User: The target is a DUF2268 domain-containing protein from Jannaschia.

Target sequence: MTIRVQFLDPGGLFRRKAPLIRRTVAEAVEYVQSVSDLSDVDVIVHPADHGPDQFLISSFTSNPHHIDLGIERSQLSSEELESELFRVAVHELHHAKRMRAFSRWTVGESVILEGLALLADHVASGPQDEVDRPLANVQEAVDYVLAHRNEPLAGHRNWLYSPEPEQPGAVHRVYTVGHLLMTGALKRLDLNAWEAADLPAEQLLAPGFAEQGRAVA

Starting minibinder: GLTKEQRKSLKMSYRNNKKGIIELKMEIDEVKAKGGDSEAAKKRIKLVEDGLEETKKKKEKSKKILEANS

Co-folded model of the target and the binder:
Amino acid sequence: MTIRVQFLDPGGLFRRKAPLIRRTVAEAVEYVQSVSDLSDVDVIVHPADHGPDQFLISSFTSNPHHIDLGIERSQLSSEELESELFRVAVHELHHAKRMRAFSRWTVGESVILEGLALLADHVASGPQDEVDRPLANVQEAVDYVLAHRNEPLAGHRNWLYSPEPEQPGAVHRVYTVGHLLMTGALKRLDLNAWEAADLPAEQLLAPGFAEQGRAVA
Amino acid sequence: GLTKEQRKSLKMSYRNNKKGIIELKMEIDEVKAKGGDSEAAKKRIKLVEDGLEETKKKKEKSKKILEANS
């Protein structure tokens, strides 16, 4: 029926930022409800447990009904926090929408999942690191995804999501290739990311690859 | 020390690997629930477990680099 936000602020750790965080997540939920029929999702918002060089927002969708938003309290200006939190919440809510119908456990599904979510969260202003930074040999990565799209994600996850930690400036391949392929797919289908969330992988990947000059056999 | 760009990349890597550990554990649970003790399920679980171990190593490596340069 609804998207439920559980705001867990033990001991008031968010302090004067608590109202901004509540409002920003609520605005993201309202936006998503305005563009989709997504319901029955719990969004858990809590202070993040970070190391000495702390992360801004950690987020994941554990299943199609649960999203976790861990927020680092001290690292962002209010403007940066508002912008990034809105984008991340929309991104994870799109994951929840797609995961209602489709697995994320193949290379192709993972590429679709991240690409559509990036296109959905583009409504937030500001830079989008996943797509604003170049990926050397992006066409080689497209060919990799084409070749392995039906294979289990686990055998390819580190190549797609996790560049070597010592290689600064690396863009995670799944995001860049996903955004590229889904941009092409949505263009050819004349759909937005929320409308596309319910389409089977073949119906999205084939036009995405075609836009890059590849045929799916 | 680390440049601003190096810090950002390491933070993103750590966050993605932490997320990946959770996701790989979810995949193991799903494979067990659907496939039980079948040979196909065991084979898939081994593949996911190998990926999980690699992801844990990358997460810890990123954390150590960030902590050593904080």

Expert: All structures and binding effects here are computed, and none has been measured.

User: What happens if the binder's glutamate 5 goes to methionine, serine 9 to aspartate and lysine 58 to histidine?

Expert: Predicted affinity increases, and this mutant becomes the parent sequence. In the first helix, Met5 packs against target Arg133 and Asp9 forms a salt bridge with it, where the old residues only graze it. In the second, His58 trades a salt bridge to target Glu164 for a hydrogen bond and adds packing against Asn158 and Pro165. Any of these could contribute.

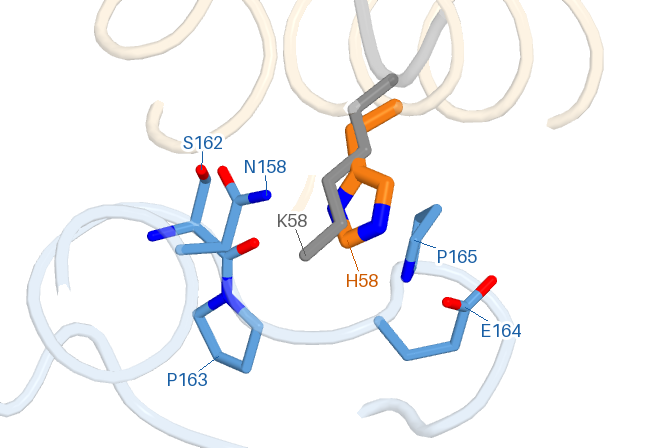
Lysine 58 to histidine beside target Asn158 and Ser162 through Pro165, with the old side chain gray, the new orange and the target blue. Dashes in these pictures mark polar contacts in a single prediction; a bond that most other predictions lack is treated as absent in the text.

User: Asparagine 17 to tyrosine, glycine 20 to tryptophan and histidine 58 to isoleucine?

Expert: The mutant falls far behind in the prediction, with no reliable placement on the target. Isoleucine cannot make histidine's side-chain hydrogen bond, and tryptophan may crowd target Arg157.

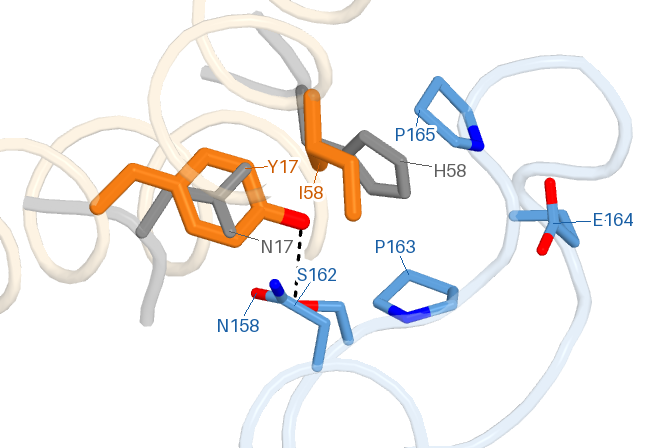
Histidine 58 to isoleucine and asparagine 17 to tyrosine, near target Asn158, Ser162 and Glu164.

User: Lysine 61 to leucine and serine 70 to valine?

Expert: Predicted affinity decreases. Leu61 still rests on target Pro165 but gives up lysine's salt bridges to Glu164 and Glu166. The binder's last residue makes no lasting contact either way, so the lost charge is the likelier cause.

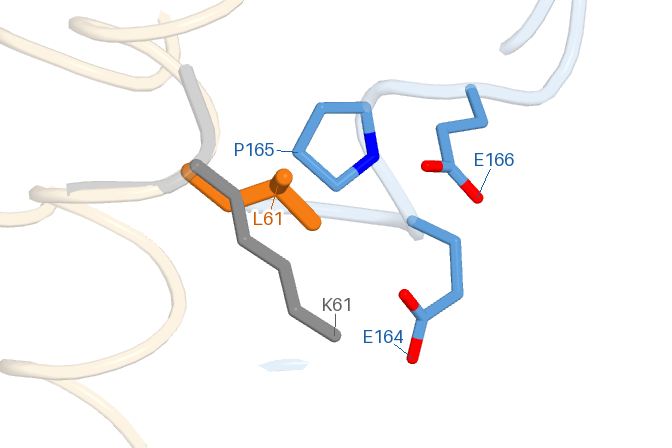
Lysine 61 to leucine beside target Glu164, Pro165 and Glu166.

User: Asparagine 17 to threonine and arginine 44 to tyrosine?

Expert: This pair comes out ahead in the prediction and enters the parent sequence. The contacts do not explain why: Thr17 loses a hydrogen bond to target Ser162, and Tyr44, in the second helix, loses one to the Trp105 backbone while keeping the packing on Pro152.

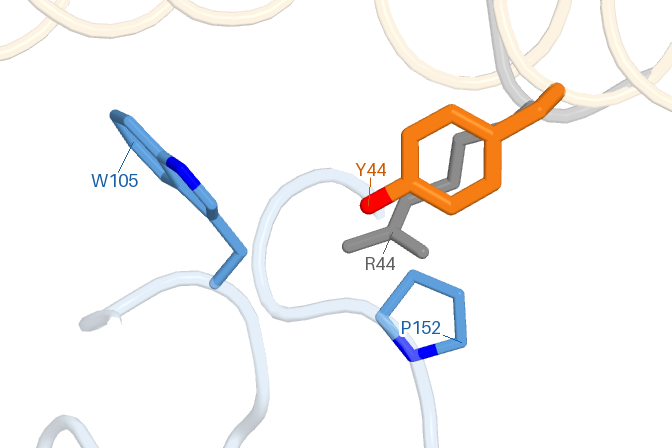
Arginine 44 to tyrosine near target Trp105 and Pro152.

User: Lysine 18 to glutamine, lysine 19 to threonine and tyrosine 44 to glutamate?

Expert: Predicted affinity drops sharply. Gln18 loses lysine's hydrogen bond to target Gln54, the short Thr19 no longer reaches the Ser59 backbone, and Glu44 leaves Pro152.

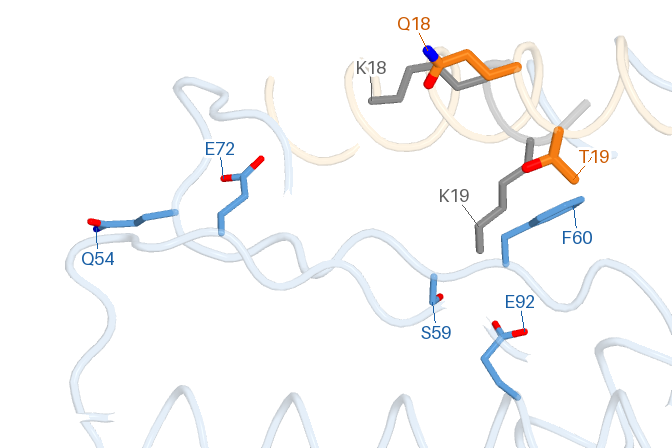
Lysine 19 to threonine and lysine 18 to glutamine, near target Gln54, Ser59, Phe60 and Glu92.

User: Glutamine 6 to aspartate and isoleucine 22 to proline?

Expert: The prediction puts this mutant far behind, although position 6 still touches target Pro168 and position 22 still touches Phe60. Proline cannot donate a backbone hydrogen bond, so it may destabilize the first helix.

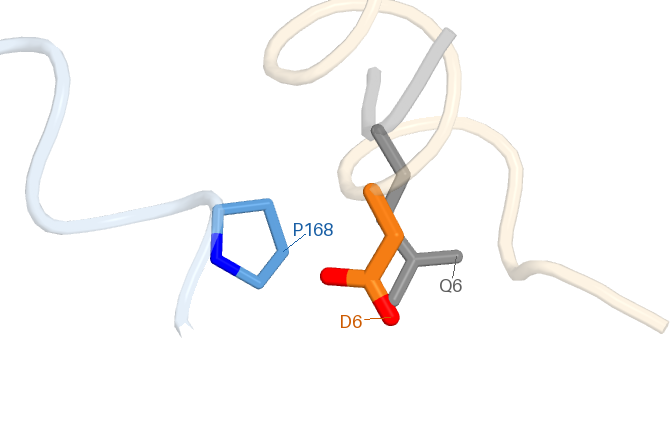
Glutamine 6 to aspartate beside target Pro168.

User: Methionine 5 to arginine, isoleucine 65 to leucine and leucine 66 to glutamine?

Expert: There is a large decrease in predicted affinity. Arg5 sets a positive charge next to target Arg133, a plausible source of repulsion. Near the binder's end, Leu65 stays on target Pro165 and Gln66 only skims the surface.

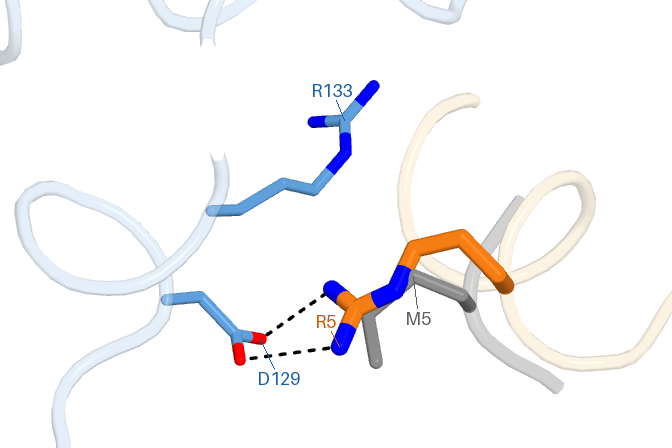
Methionine 5 to arginine near target Asp129 and Arg133.

User: Lysine 11 to tyrosine and glutamate 30 to lysine?

Expert: Predicted affinity is essentially unchanged, so the parent sequence stays. Tyr11 adds packing against target Phe55, while Lys30 loses glutamate's hydrogen bond to Trp105. The effects may cancel.

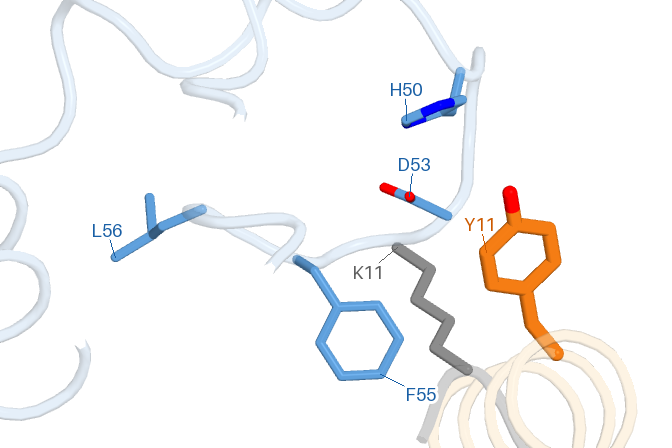
Lysine 11 to tyrosine near target Asp53 and Phe55.

User: Lysine 18 to isoleucine, lysine 61 to phenylalanine and glutamate 67 to glutamine?

Expert: This one trails badly in the prediction. Ile18 loses the bond to target Gln54, and Phe61 loses the salt bridges to Glu164 and Glu166, again suggesting that this acidic loop prefers a positive partner. Position 67 has no stable contact before or after.

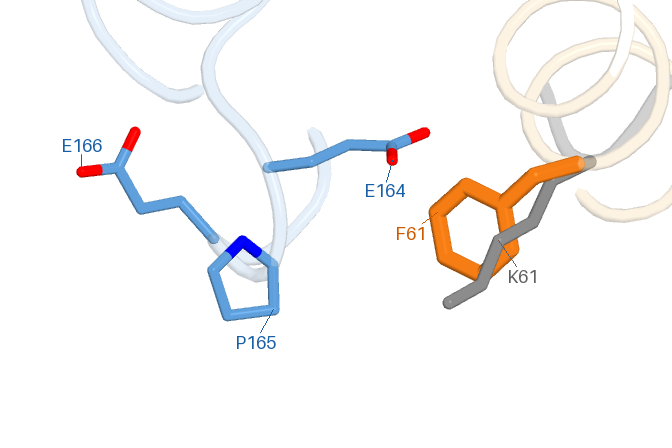
Lysine 61 to phenylalanine beside target Glu164, Pro165 and Glu166.

User: Lysine 18 to glutamine, methionine 26 to isoleucine and glutamate 27 to glutamine?

Expert: Predicted affinity goes down. Ile26 keeps the packing on target Phe60 and Ser62, and Gln27 stays on Trp105. Gln18 again loses the bond to target Gln54, which may account for some of the decline.

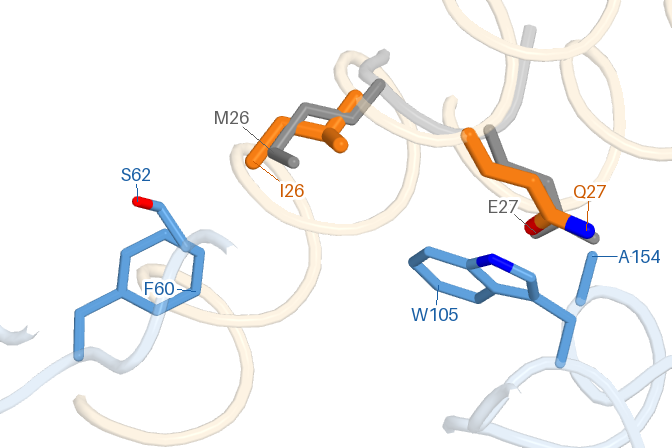
Methionine 26 to isoleucine and glutamate 27 to glutamine, near target Phe60, Ser62 and Trp105.

User: Glutamine 6 to aspartate, alanine 33 to serine and glycine 51 to alanine?

Expert: The mutant comes out ahead in the prediction and is the new parent sequence. Asp6 now forms a salt bridge with target Arg133 while staying on Pro168. Ala51 packs against target Ala154, which glycine hardly reaches, and may also steady the second helix. Ser33 makes no lasting contact. Since Asp6 is tolerated here, proline looks the likelier cause of the earlier loss.

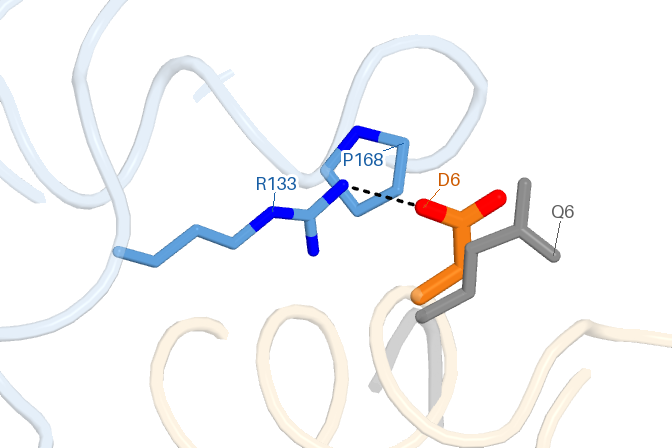
Glutamine 6 to aspartate beside target Arg133 and Pro168.

User: Methionine 26 to glutamine, glutamate 54 to leucine and lysine 61 to asparagine?

Expert: It lands far behind in the prediction, without a dependable binding position. In the parent sequence, Met26 packs on target Ser62, Glu54 hydrogen-bonds to Asn158 and Lys61 pairs with the acidic loop. Leucine cannot supply that bond, nor asparagine that charge.

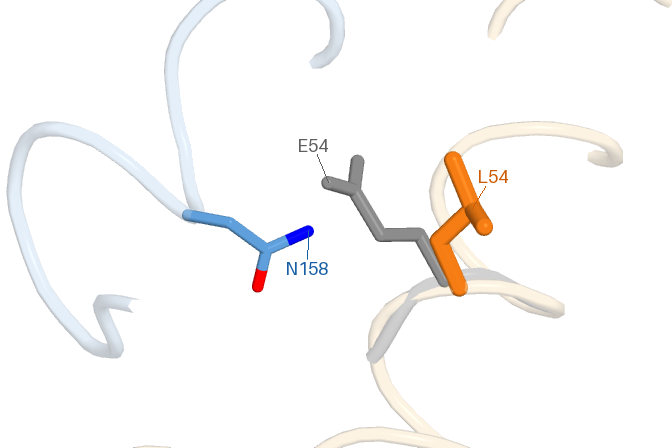
Glutamate 54 to leucine near target Asn158, overlaid on the parent's pose.

User: Arginine 7 to lysine, glutamate 27 to glutamine and glutamate 54 to glutamine?

Expert: Predicted affinity falls steeply, and no convincing complex emerges. Arg7 has no steady contact to lose, and glutamine could in principle still meet target Trp105 and Asn158. Removing negative charge may matter, but the contacts leave this unexplained.

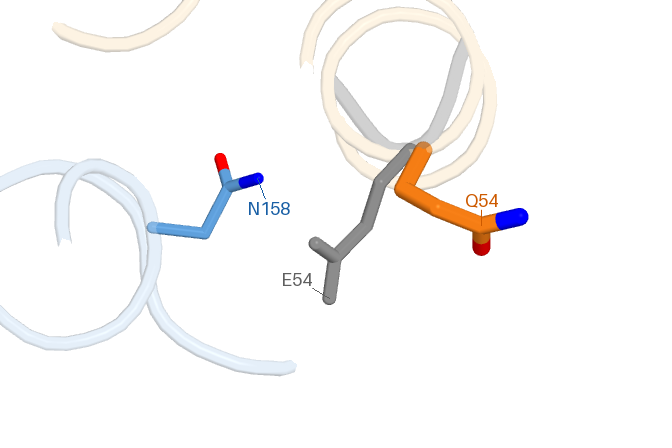
Glutamate 54 to glutamine near target Asn158, overlaid on the parent's pose.

User: Lysine 18 to leucine, lysine 19 to arginine and glycine 20 to serine?

Expert: The mutant comes out behind in the prediction. Ser20 gains a hydrogen bond to target Arg157, but Leu18 loses lysine's current salt bridge to Asp53. Arg19 keeps the bond to the target's Ser59 backbone yet loses Glu92 and Phe60, so charge alone seems insufficient there.

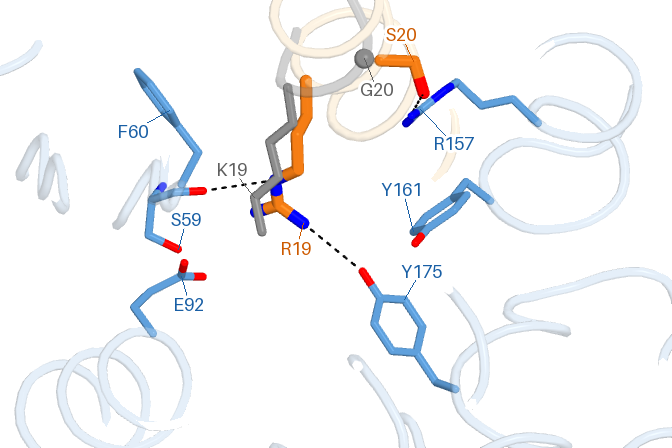
Lysine 19 to arginine and glycine 20 to serine, near target Ser59, Phe60, Glu92 and Arg157.

User: Arginine 7 to glutamine, methionine 26 to lysine and glutamate 54 to arginine?

Expert: The prediction is far poorer, and the binder's placement is uncertain. Lys26 puts a charge where methionine packs on target Ser62, and Arg54 reverses the charge beside Asn158. Either might disrupt the fit.

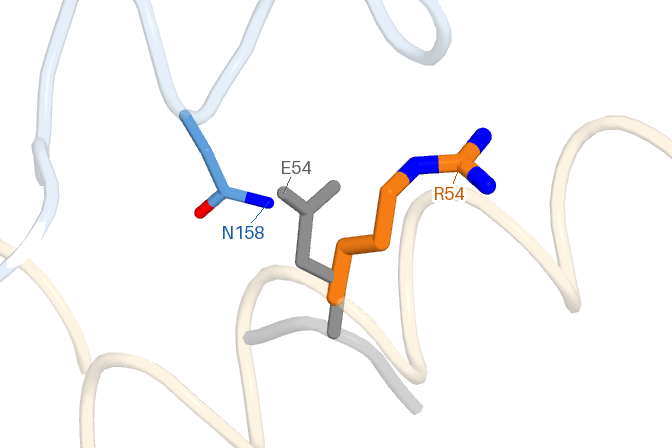
Glutamate 54 to arginine near target Asn158, overlaid on the parent's pose.

User: Aspartate 6 to glutamate, leucine 24 to arginine and leucine 66 to asparagine?

Expert: Predicted affinity decreases greatly, with no trustworthy pose. Leu24 lies against target Arg157, which could repel another arginine. Asn66 removes a hydrophobic partner for target Pro52, while Glu6 lengthens the acid facing Arg133.

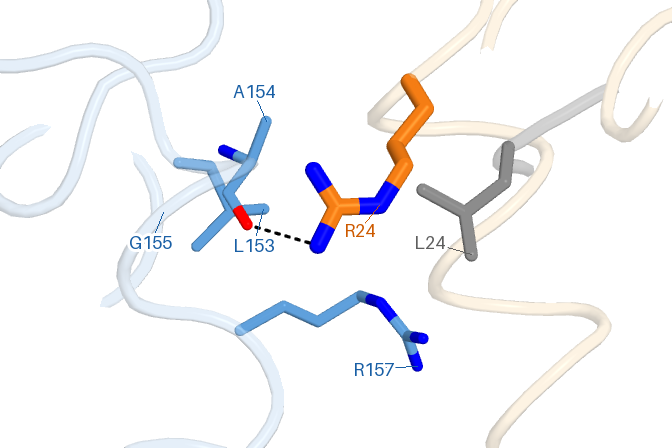
Leucine 24 to arginine near target Ala154 and Arg157.

User: Aspartate 9 to asparagine, glutamate 23 to threonine and leucine 66 to phenylalanine?

Expert: This mutant finishes well behind in the prediction. Asn9 keeps the hydrogen bond to target His172 but loses the salt bridge to Arg133, and Thr23 loses those to Arg104 and Arg157. Phe66 shifts from target Pro52 to Asp53. The missing charges are the likeliest explanation.

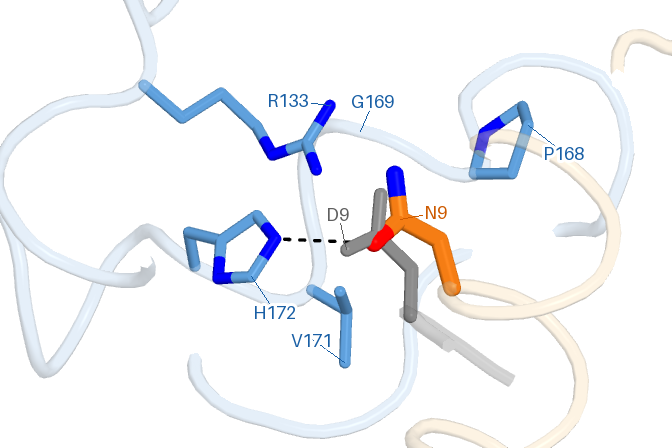
Aspartate 9 to asparagine near target Arg133, Pro168, Val171 and His172.

User: Aspartate 9 to serine, lysine 11 to glycine and glutamate 27 to serine?

Expert: Predicted affinity is much lower. Ser9 finds the target's Ala170 backbone but loses Arg133. Gly11 gives up packing on target Gln54 and Phe55 and may loosen the helix, while Ser27 stays on Trp105.

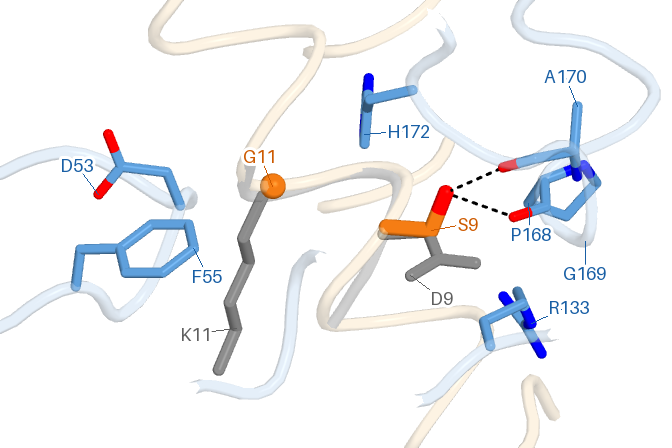
Aspartate 9 to serine and lysine 11 to glycine, near target Phe55, Arg133, Ala170 and His172.

User: Which design is best overall, and what does this target want?

Expert: The best carries Met5, Asp6, Asp9, Thr17, Ser33, Tyr44, Ala51 and His58. It is far ahead of the start in the prediction, with a confidently modelled interface.

Final sequence: GLTKMDRKDLKMSYRNTKKGIIELKMEIDEVKSKGGDSEAAKKYIKLVEDALEETKKHKEKSKKILEANS

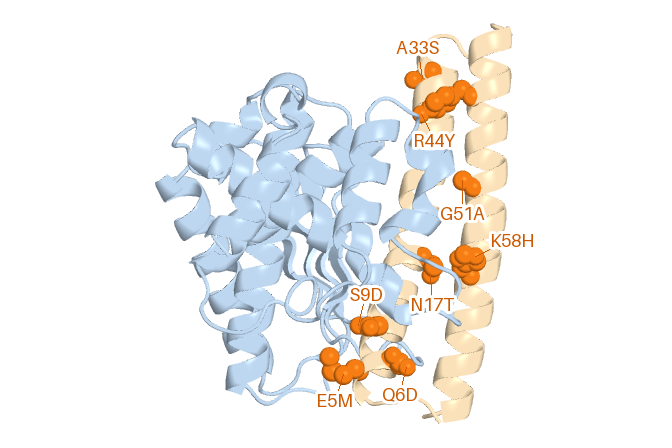
The final complex, with the target pale blue, the binder pale orange and substituted side chains as orange spheres.

No substitution appears alone, so individual preferences are inferences. The predictions favor matched charges: binder Asp6 and Asp9 at target Arg133, Glu23 at Arg104 and Arg157, Lys18 at Asp53, Lys19 at Glu92, and Lys61 at Glu164 and Glu166. They also favor hydrogen bonds from binder Glu54 to target Asn158 and from His58 to the loop beyond it. Nonpolar packing completes the interface, with binder Met12 against target Phe55 and His172, Ile22 on Phe60, Leu24 on Arg157 and Ala51 on Ala154.

The predictions argue against neutralizing the paired charges, replacing Glu54, placing arginine opposite the target's arginines, or introducing proline or glycine into the first helix.